# Fitting a nanobody to antitoxin HicB

A tyrosine projects from a helix of antitoxin HicB, our target from an Actinomycetes bacterium. Methionines, an isoleucine and acidic residues accompany it, and neighboring strands and loops complete the site.

Target sequence: MKRRVWEATARQVGKFWYIQIEGVRGSTQGRSVKEIDVMVRDYISIMTETAPDSFDVNMQLLLPDDVAATLKRAGELRDIADTARKEAAAESRRAAKALRASGLTVRDIGAALGVSFQRAHQLVRG

Starting nanobody (VHH): QVQLVESGGGSVQAGGSLRLSCAASGQTSSLQMMGWFRQAPGKEREGVAALFLIKSRAYYADSVKGRFTVSLDNAKNTVYLQMNSLKPEDTALYYCAARESYYRWSDDTELYDYWGQGTQVTVSA

Predicted structure:
């Protein structure tokens, strides 16, 4: 038989984490992320009259708004950097192929582009 | 919001009994726990008893186990503290407290969202 999985969310308000569990009335709280698991299992166990080790809990920690915004911006910057890296590689490939068509050796292409012989070879073939 | 009003305090001889009441009003359906704290002169407020309202599960400080009983009257939104075999060291200002989230037994006052004004219990030798 498949174990019940409860979905829970925890939000920090001051020095406490407040936890709500989907499908269970009310809420519980904890003083730390470590304590949250103990309190959620205790609360579910009491409210559903089941053993605290008879189910699983998927916990989502909801970060404060200012922290969440900062992390979201960091992710956006990473995406921009990834795109820029792909574009730079495409331009390098274009340049390497143009130099090869002009008659340069792969060794000379590496020197001209400031990359290793192996990288120049990859760029010309890609 | 929730308002809590204690009553039932007074003076009694050692060995006697008193029953404290805490009537809750306002948005009481949001409450998960109600409890009792006490503060003697010159001492920090300490937990006495608590009740998880939905399951009527009671918790007690070691110093009052076997002598005090907490109970709920759902119809009146009132929690009682029956205090038997009272001792002079039980003399204190007794506060009712309540919170909207479940937590295990703890005497940490910062866990409680709502507080009453207190009712005095005095136990003479």
């Amino acid at each position: 038989m498949k174990r019940r999985v409860w979905e829970a969310t925890a939000r920090q308000v001051g020095k406490f984490w407040y936890i709500q569990i989907e499908g269970v009335r009310g809420s519980t709280q904890g003083r730390s992320v470590k304590e949250i698991d103990v309190m959620v299992r205790d609360y579910i166990s009491i409210m559903t009259e089941t053993a605290p080790d008879s189910f699983d809990v998927n916990m989502q920690l909801l970060l404060p708004d200012d922290v969440a915004a900062t992390l979201k911006r960091a992710g956006e910057l990473r995406d921009i950097a990834d795109t820029a890296r792909k574009e730079a590689a495409a331009e390098s490939r274009r340049a390497a192929k143009a130099l090869r068509a002009s008659g340069l050796t792969v060794r000379d292409i590496g020197a001209a582009l400031g990359v290793s012989f192996q990288r120049a070879h990859q760029l010309v073939r890609g | 919001q929730v308002q809590l009003v204690e009553s039932g305090g007074g003076s009694v001889q050692a060995g006697g009994s008193l029953r404290l009441s805490c009537a809750a009003s306002g948005q009481t359906s949001s409450l998960q726990m109600m409890g009792w704290f006490r503060q003697a002169p010159g001492k920090e407020r300490e937990g006495v008893a608590a009740l998880f309202l939905i399951k009527s599960r009671a918790y007690y400080a070691d110093s009052v186990k076997g002598r005090f009983t907490v109970s709920l009257d759902n119809a009146k939104n009132t929690v009682y503290l029956q205090m038997n075999s009272l001792k002079p060291e039980d003399t204190a200002l007794y506060y009712c407290a309540a919170r909207e989230s479940y937590y295990r037994w703890s005497d940490d006052t910062e866990l409680y969202d709502y507080w009453g004004q207190g009712t005095q219990v005095t136990v003479s030798a």

Nothing here is measured in a lab: structures and outcomes alike are computed predictions. Numbering runs sequentially along each chain, not by an antibody scheme. Each step mutates the best design so far, and only improvements carry forward.

At the start, the nanobody's CDR3 loop spans a target strand and the helix, while CDR1 and CDR2 add contacts mainly along the helix.

## Step 1: Ile54Gln/Tyr102Leu

What follows from a polar residue in CDR2 and a leucine in CDR3?

Prediction: Modelled binding is far weaker. Ile54 originally rests against target Arg25 and Met47. Tyr102 pairs its backbone with target Ser27 and Gln29, nestles among Thr28, Met39, Tyr43 and Ile46, and hydrogen-bonds to Asp42. The variant cannot be placed reliably, and neither mutation can be blamed alone.

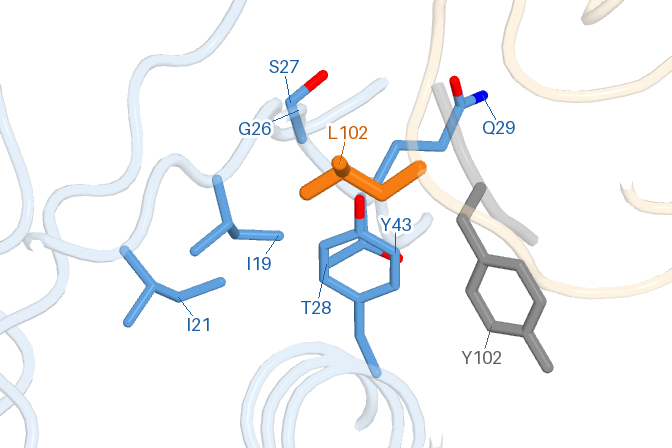
Tyr102Leu is laid onto the earlier pose, with the old side chain gray, the new one orange, and target residues including Thr28 and Tyr43 blue. Throughout, dashed lines are the polar contacts of just the one model drawn; the text follows the consensus of the predictions, so the two can differ.

## Step 2: Leu111Trp

How does a larger side chain fare late in CDR3?

Prediction: Predicted binding is weaker. Leucine touches target Phe16, while tryptophan also reaches Gln29, Gly30 and Arg31, and new hydrogen bonds appear elsewhere. These gains do not explain the decline.

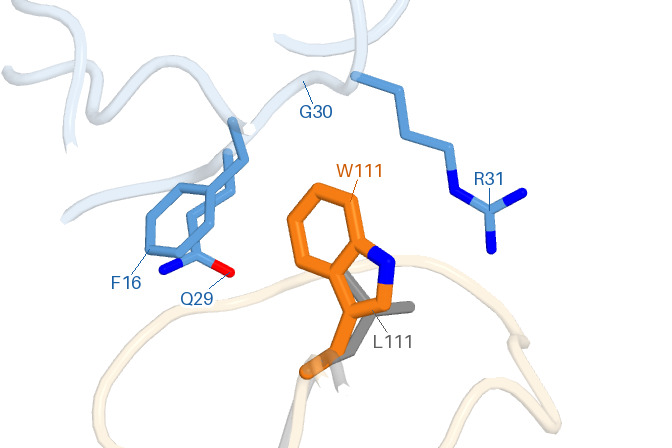
Leu111Trp is shown with target Phe16, Gln29, Gly30 and Arg31.

## Step 3: Tyr102Glu

What happens when an acid replaces this aromatic residue?

Prediction: Computed binding weakens sharply. No dependable arrangement of the complex remains. Glutamate probably suits the tyrosine's largely nonpolar niche poorly, and it would bring negative charge near target Asp42.

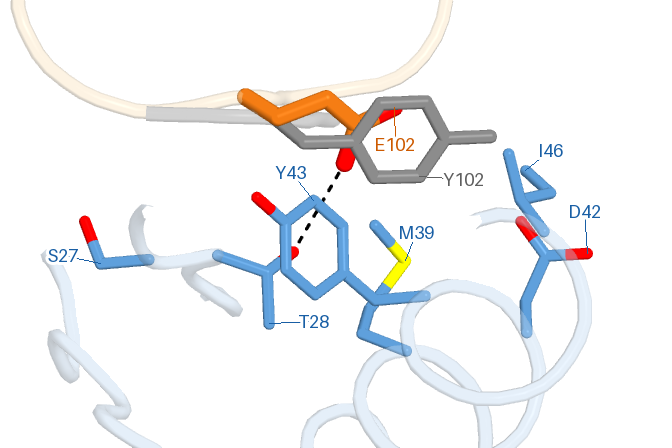
Tyr102Glu appears beside target Met39, Asp42, Tyr43 and Ile46.

## Step 4: Ser101Pro

What does proline do beside the target strand?

Prediction: Expected binding is about the same, so serine stays. Proline gives up the hydrogen bond to target Gln29 but still touches Thr28 and Gln29, and adds Tyr18. The extra contact may offset the lost bond.

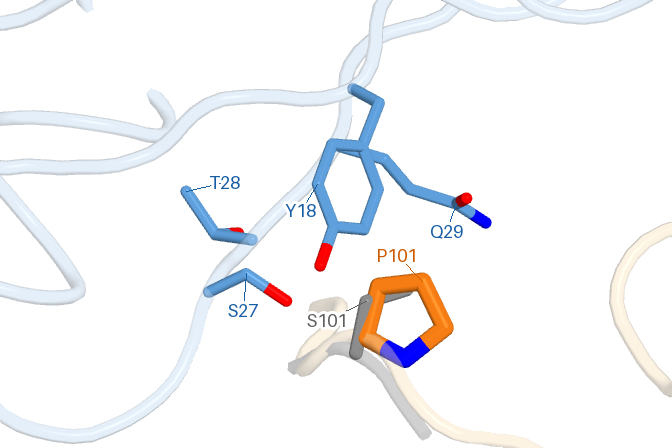
Ser101Pro is drawn with target Tyr18, Ser27, Thr28 and Gln29.

## Step 5: Phe52Leu

How does a smaller hydrophobic residue fare in CDR2?

Prediction: Predicted binding is stronger, and the mutation is kept. Phenylalanine lies against target Tyr43, Ile46 and Met47, whereas leucine only grazes Ile46. The contacts do not account for the gain, though relief of crowding is possible.

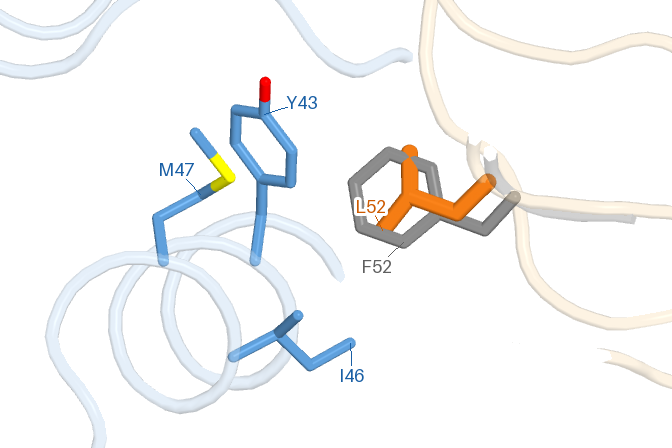
Phe52Leu is shown with target Tyr43, Ile46 and Met47.

## Step 6: Ser101Gly/Asp108Asn

What comes of a glycine and a neutral amide in CDR3?

Prediction: The pair weakens modelled binding. Serine's hold on target Thr28 and Gln29 disappears, leaving glycine brushing Ser27. Asparagine cannot keep aspartate's salt bridge to target Arg31. Either loss could matter.

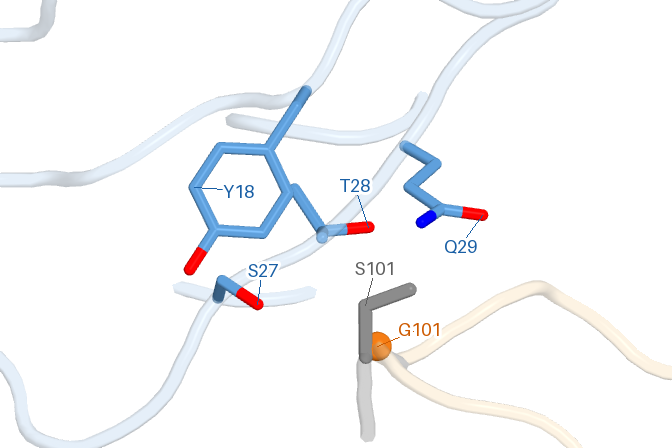
Ser101Gly appears with target Tyr18, Ser27, Thr28 and Gln29.

## Step 7: Tyr102Trp/Tyr103Gln

What if the adjacent tyrosines change together?

Prediction: Binding is predicted to be much weaker. Beforehand, Tyr103 lies against target Gln29 and Met39 and hydrogen-bonds to Glu35, while Tyr102 bridges strand and helix. The variant's placement is uncertain. Tryptophan may be too bulky, or glutamine may cover too little surface.

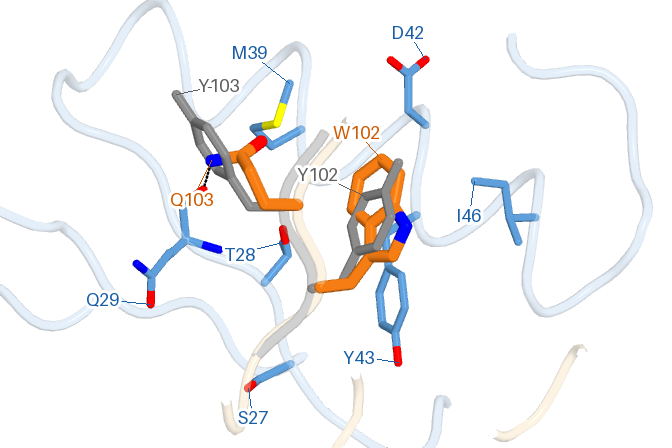
Tyr102Trp/Tyr103Gln is drawn with target Gln29, Met39, Asp42 and Tyr43.

## Step 8: Ile54Gln/Tyr103Phe

How does the design respond to more polarity in CDR2 and less in CDR3?

Prediction: Computed binding is far weaker. Gln54 only skims target Arg25 and Met47, where isoleucine sits snugly. Phe103 retains the ring contacts but lacks the hydroxyl that bonds to target Glu35. Nanobody Arg104 also shifts its salt bridge from target Glu35 to Asp42. The two mutations' effects cannot be separated.

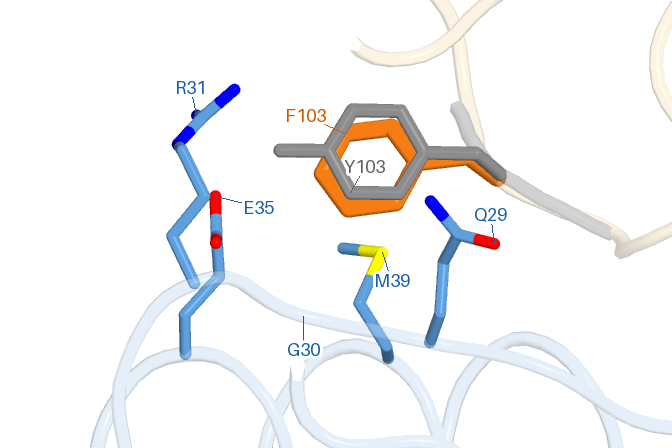
Tyr103Phe is shown with target Gln29, Arg31, Glu35 and Met39.

## Step 9: Gln32Leu/Tyr102Leu

What do leucines in CDR1 and CDR3 bring?

Prediction: Expected binding falls steeply. The complex has no trustworthy geometry. Leucine side chains cannot reproduce the hydrogen bonds from Gln32 to target Tyr43 or from Tyr102 to target Asp42, which may contribute.

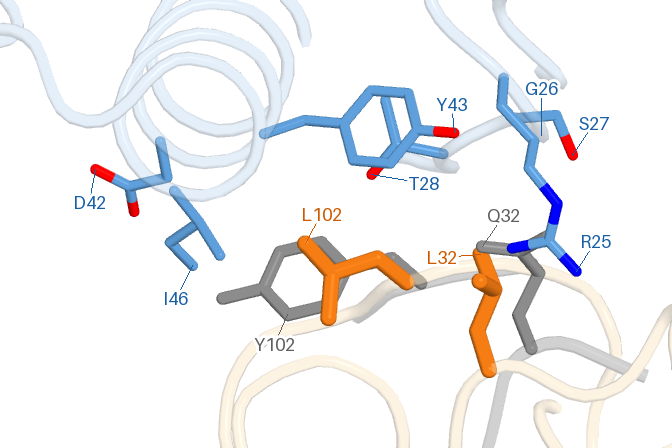
Gln32Leu/Tyr102Leu appears with target Ser27, Asp42, Tyr43 and Ile46.

## Step 10: Arg99Leu/Tyr103Phe

What happens when CDR3 becomes more hydrophobic?

Prediction: Modelled binding weakens. Arg99 has no lasting contact, and leucine merely brushes target Gln29. As in step 8, target Glu35 loses its bonds to nanobody residues 103 and 104, and nanobody Tyr102 loses contact with target Met39. The repetition suggests, without proving, that Tyr103's hydroxyl organizes this patch.

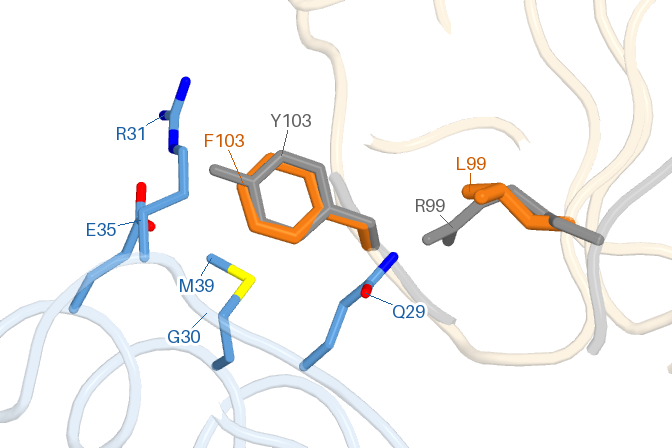
Arg99Leu/Tyr103Phe is drawn with target Gln29, Arg31, Glu35 and Met39.

## Step 11: Ser29Gly/Arg57Lys

How do a CDR1 glycine and a different CDR2 base fare?

Prediction: Predicted binding is essentially unchanged, and neither mutation is kept. Glycine loses only a faint contact with target Arg25, while lysine leans on target Ile46 as arginine does.

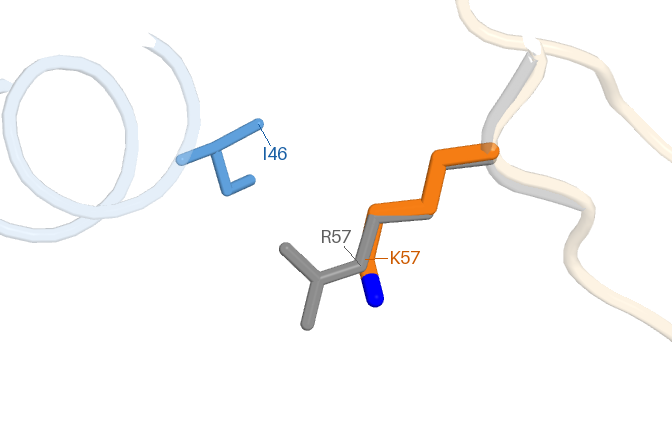
Arg57Lys is shown beside target Ile46.

## Step 12: Ser101Ala/Asp113Asn

What follows when CDR3 has one less hydroxyl and one less acid?

Prediction: Computed binding strengthens, and both mutations carry forward. Alanine drops serine's contact with target Ser27 and its hydrogen bond to Gln29, but fits against Tyr18, Thr28 and Gln29. Asn113 lightly touches target Tyr18, whereas aspartate has no steady partner. A small nonpolar group may suit this strand surface, though neither mutation is tested alone.

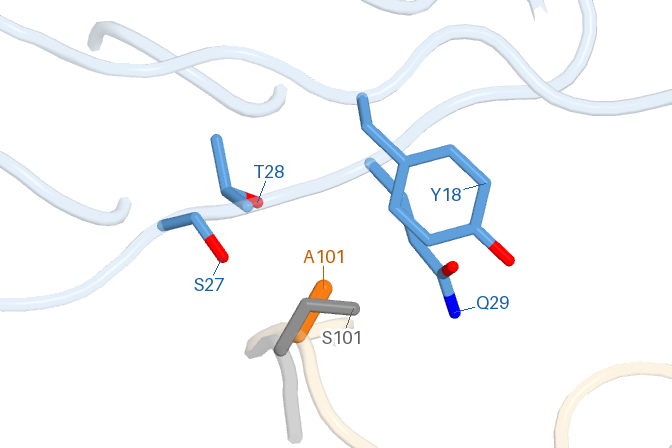
Ser101Ala appears with target Tyr18, Ser27, Thr28 and Gln29.

## Step 13: Tyr103Asn

What does a short amide do in place of this ring?

Prediction: The change leaves predicted binding far weaker. Asparagine still meets target Gln29 and Met39 but loses the hydrogen bonds that tyrosine now makes to Arg31 and Glu35. It is probably too short to span this patch.

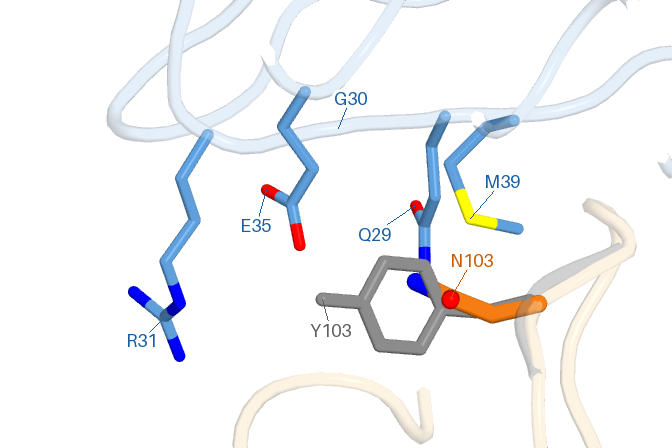
Tyr103Asn is drawn with target Gln29, Arg31, Glu35 and Met39.

## Step 14: Tyr102Phe/Tyr103Val

How do nonpolar replacements for both tyrosines fare?

Prediction: Modelled binding is much weaker. With no reliable placement, the new contacts are unknown. The hydroxyls that bond to target Asp42 and Glu35 are gone, as is one ring, so phenylalanine's own effect remains unresolved.

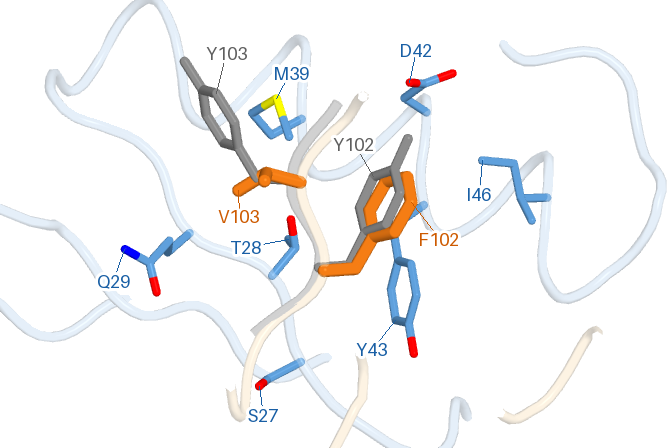
Tyr102Phe/Tyr103Val is shown with target Gln29, Met39, Asp42 and Tyr43.

## Step 15: Gln32Asn/Glu100Lys

What results from a shorter CDR1 amide and a CDR3 charge reversal?

Prediction: Binding is expected to be stronger, and both mutations are kept. Asn32 preserves the hydrogen bond to target Tyr43 and adds one to Ser27's backbone. Residue 100 only grazes target Ser27, before and after. The added bond may help, but it also appears in less successful variants, and the charge reversal could contribute.

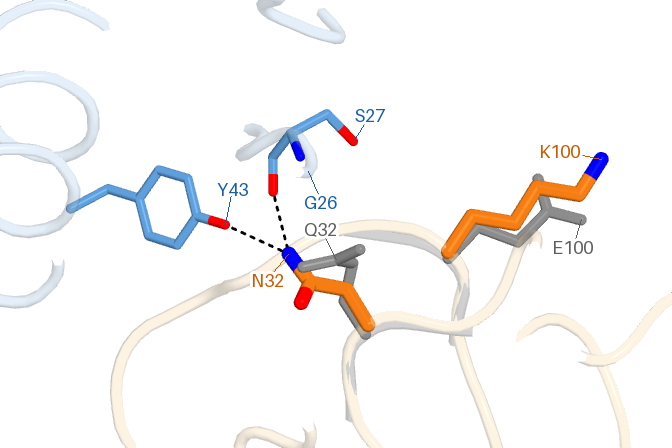
Gln32Asn/Glu100Lys appears with target Gly26, Ser27 and Tyr43.

## Step 16: Tyr102Arg/Leu111Trp

What do arginine and tryptophan do together in CDR3?

Prediction: Computed binding weakens greatly. The variant finds no convincing fit. Arginine probably cannot replace tyrosine's ring between strand and helix, and swapping Leu111, here against target Phe16 and Gln29, for tryptophan is already unfavorable alone.

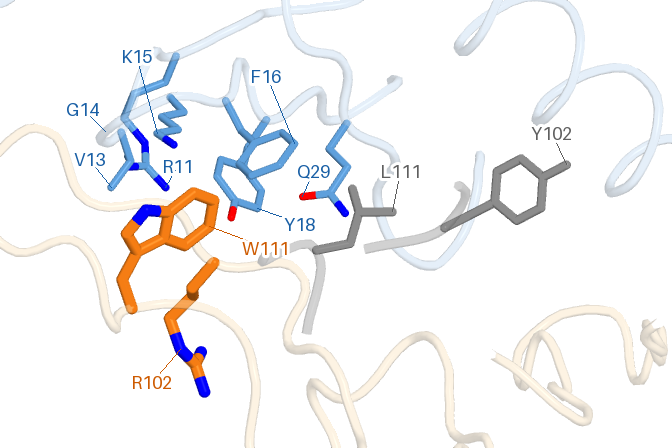
Tyr102Arg/Leu111Trp is laid onto the earlier pose with target Lys15, Phe16, Tyr18 and Gln29.

## Step 17: Asp107Ser

What happens when serine replaces this CDR3 acid?

Prediction: Predicted binding stays about level, so aspartate remains. Neither side chain makes a lasting contact with the target, which probably explains the indifference.

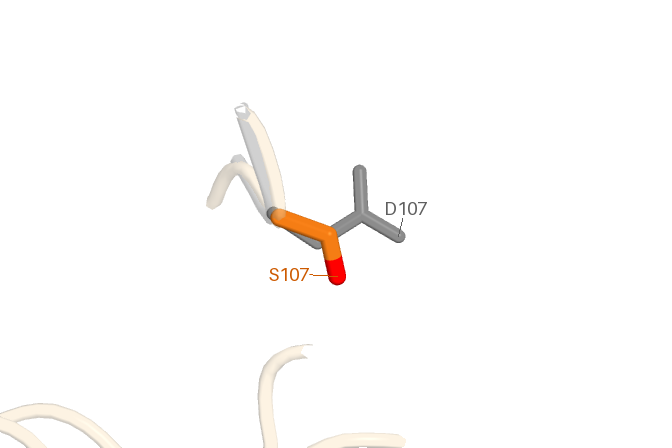
Asp107Ser is shown with no target residue close enough to draw.

## The resulting design

The overall best comes from step 15 and carries Gln32Asn/Phe52Leu/Glu100Lys/Ser101Ala/Asp113Asn. Its predicted binding is far stronger than the starting design's, and its interface is modelled with confidence.

Final sequence: QVQLVESGGGSVQAGGSLRLSCAASGQTSSLNMMGWFRQAPGKEREGVAALLLIKSRAYYADSVKGRFTVSLDNAKNTVYLQMNSLKPEDTALYYCAARKAYYRWSDDTELYNYWGQGTQVTVSA

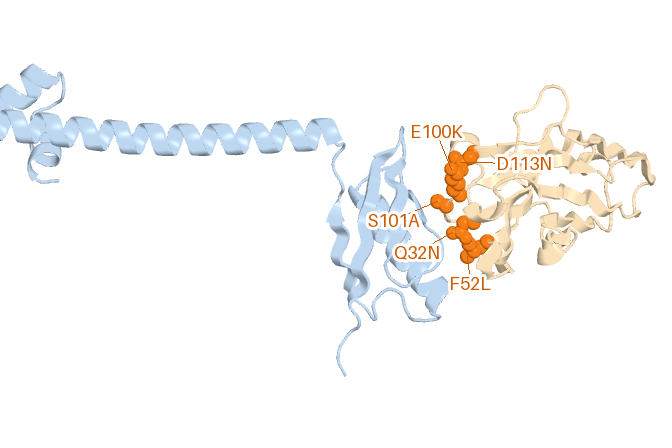
The whole final complex shows the target in pale blue and the nanobody in pale orange, with side chains that differ from the start as orange spheres.

## What HicB wants from a binder

The predictions favor tyrosines at nanobody positions 102 and 103, with rings against the target's strand and helix and hydroxyls reaching its Asp42 and Glu35. Every variant replacing either fares worse, although only Tyr102Glu and Tyr103Asn isolate the effect.

Around them, the predictions favor leucine over phenylalanine at 52 and over tryptophan at 111. Small, nonpolar Ala101 and hydrogen-bonding Asn32 also belong to the preferred design, each sharing credit with a partner mutation. That design retains hydrophobic Ile54 and complementary charges: Lys55 with target Glu49, Arg104 with target Glu35, Asp108 with target Arg31, and Glu110 with target Lys15 and Arg31.

The predictions argue against charge at 102, a short side chain at 103, and adding bulk merely to touch more of the target.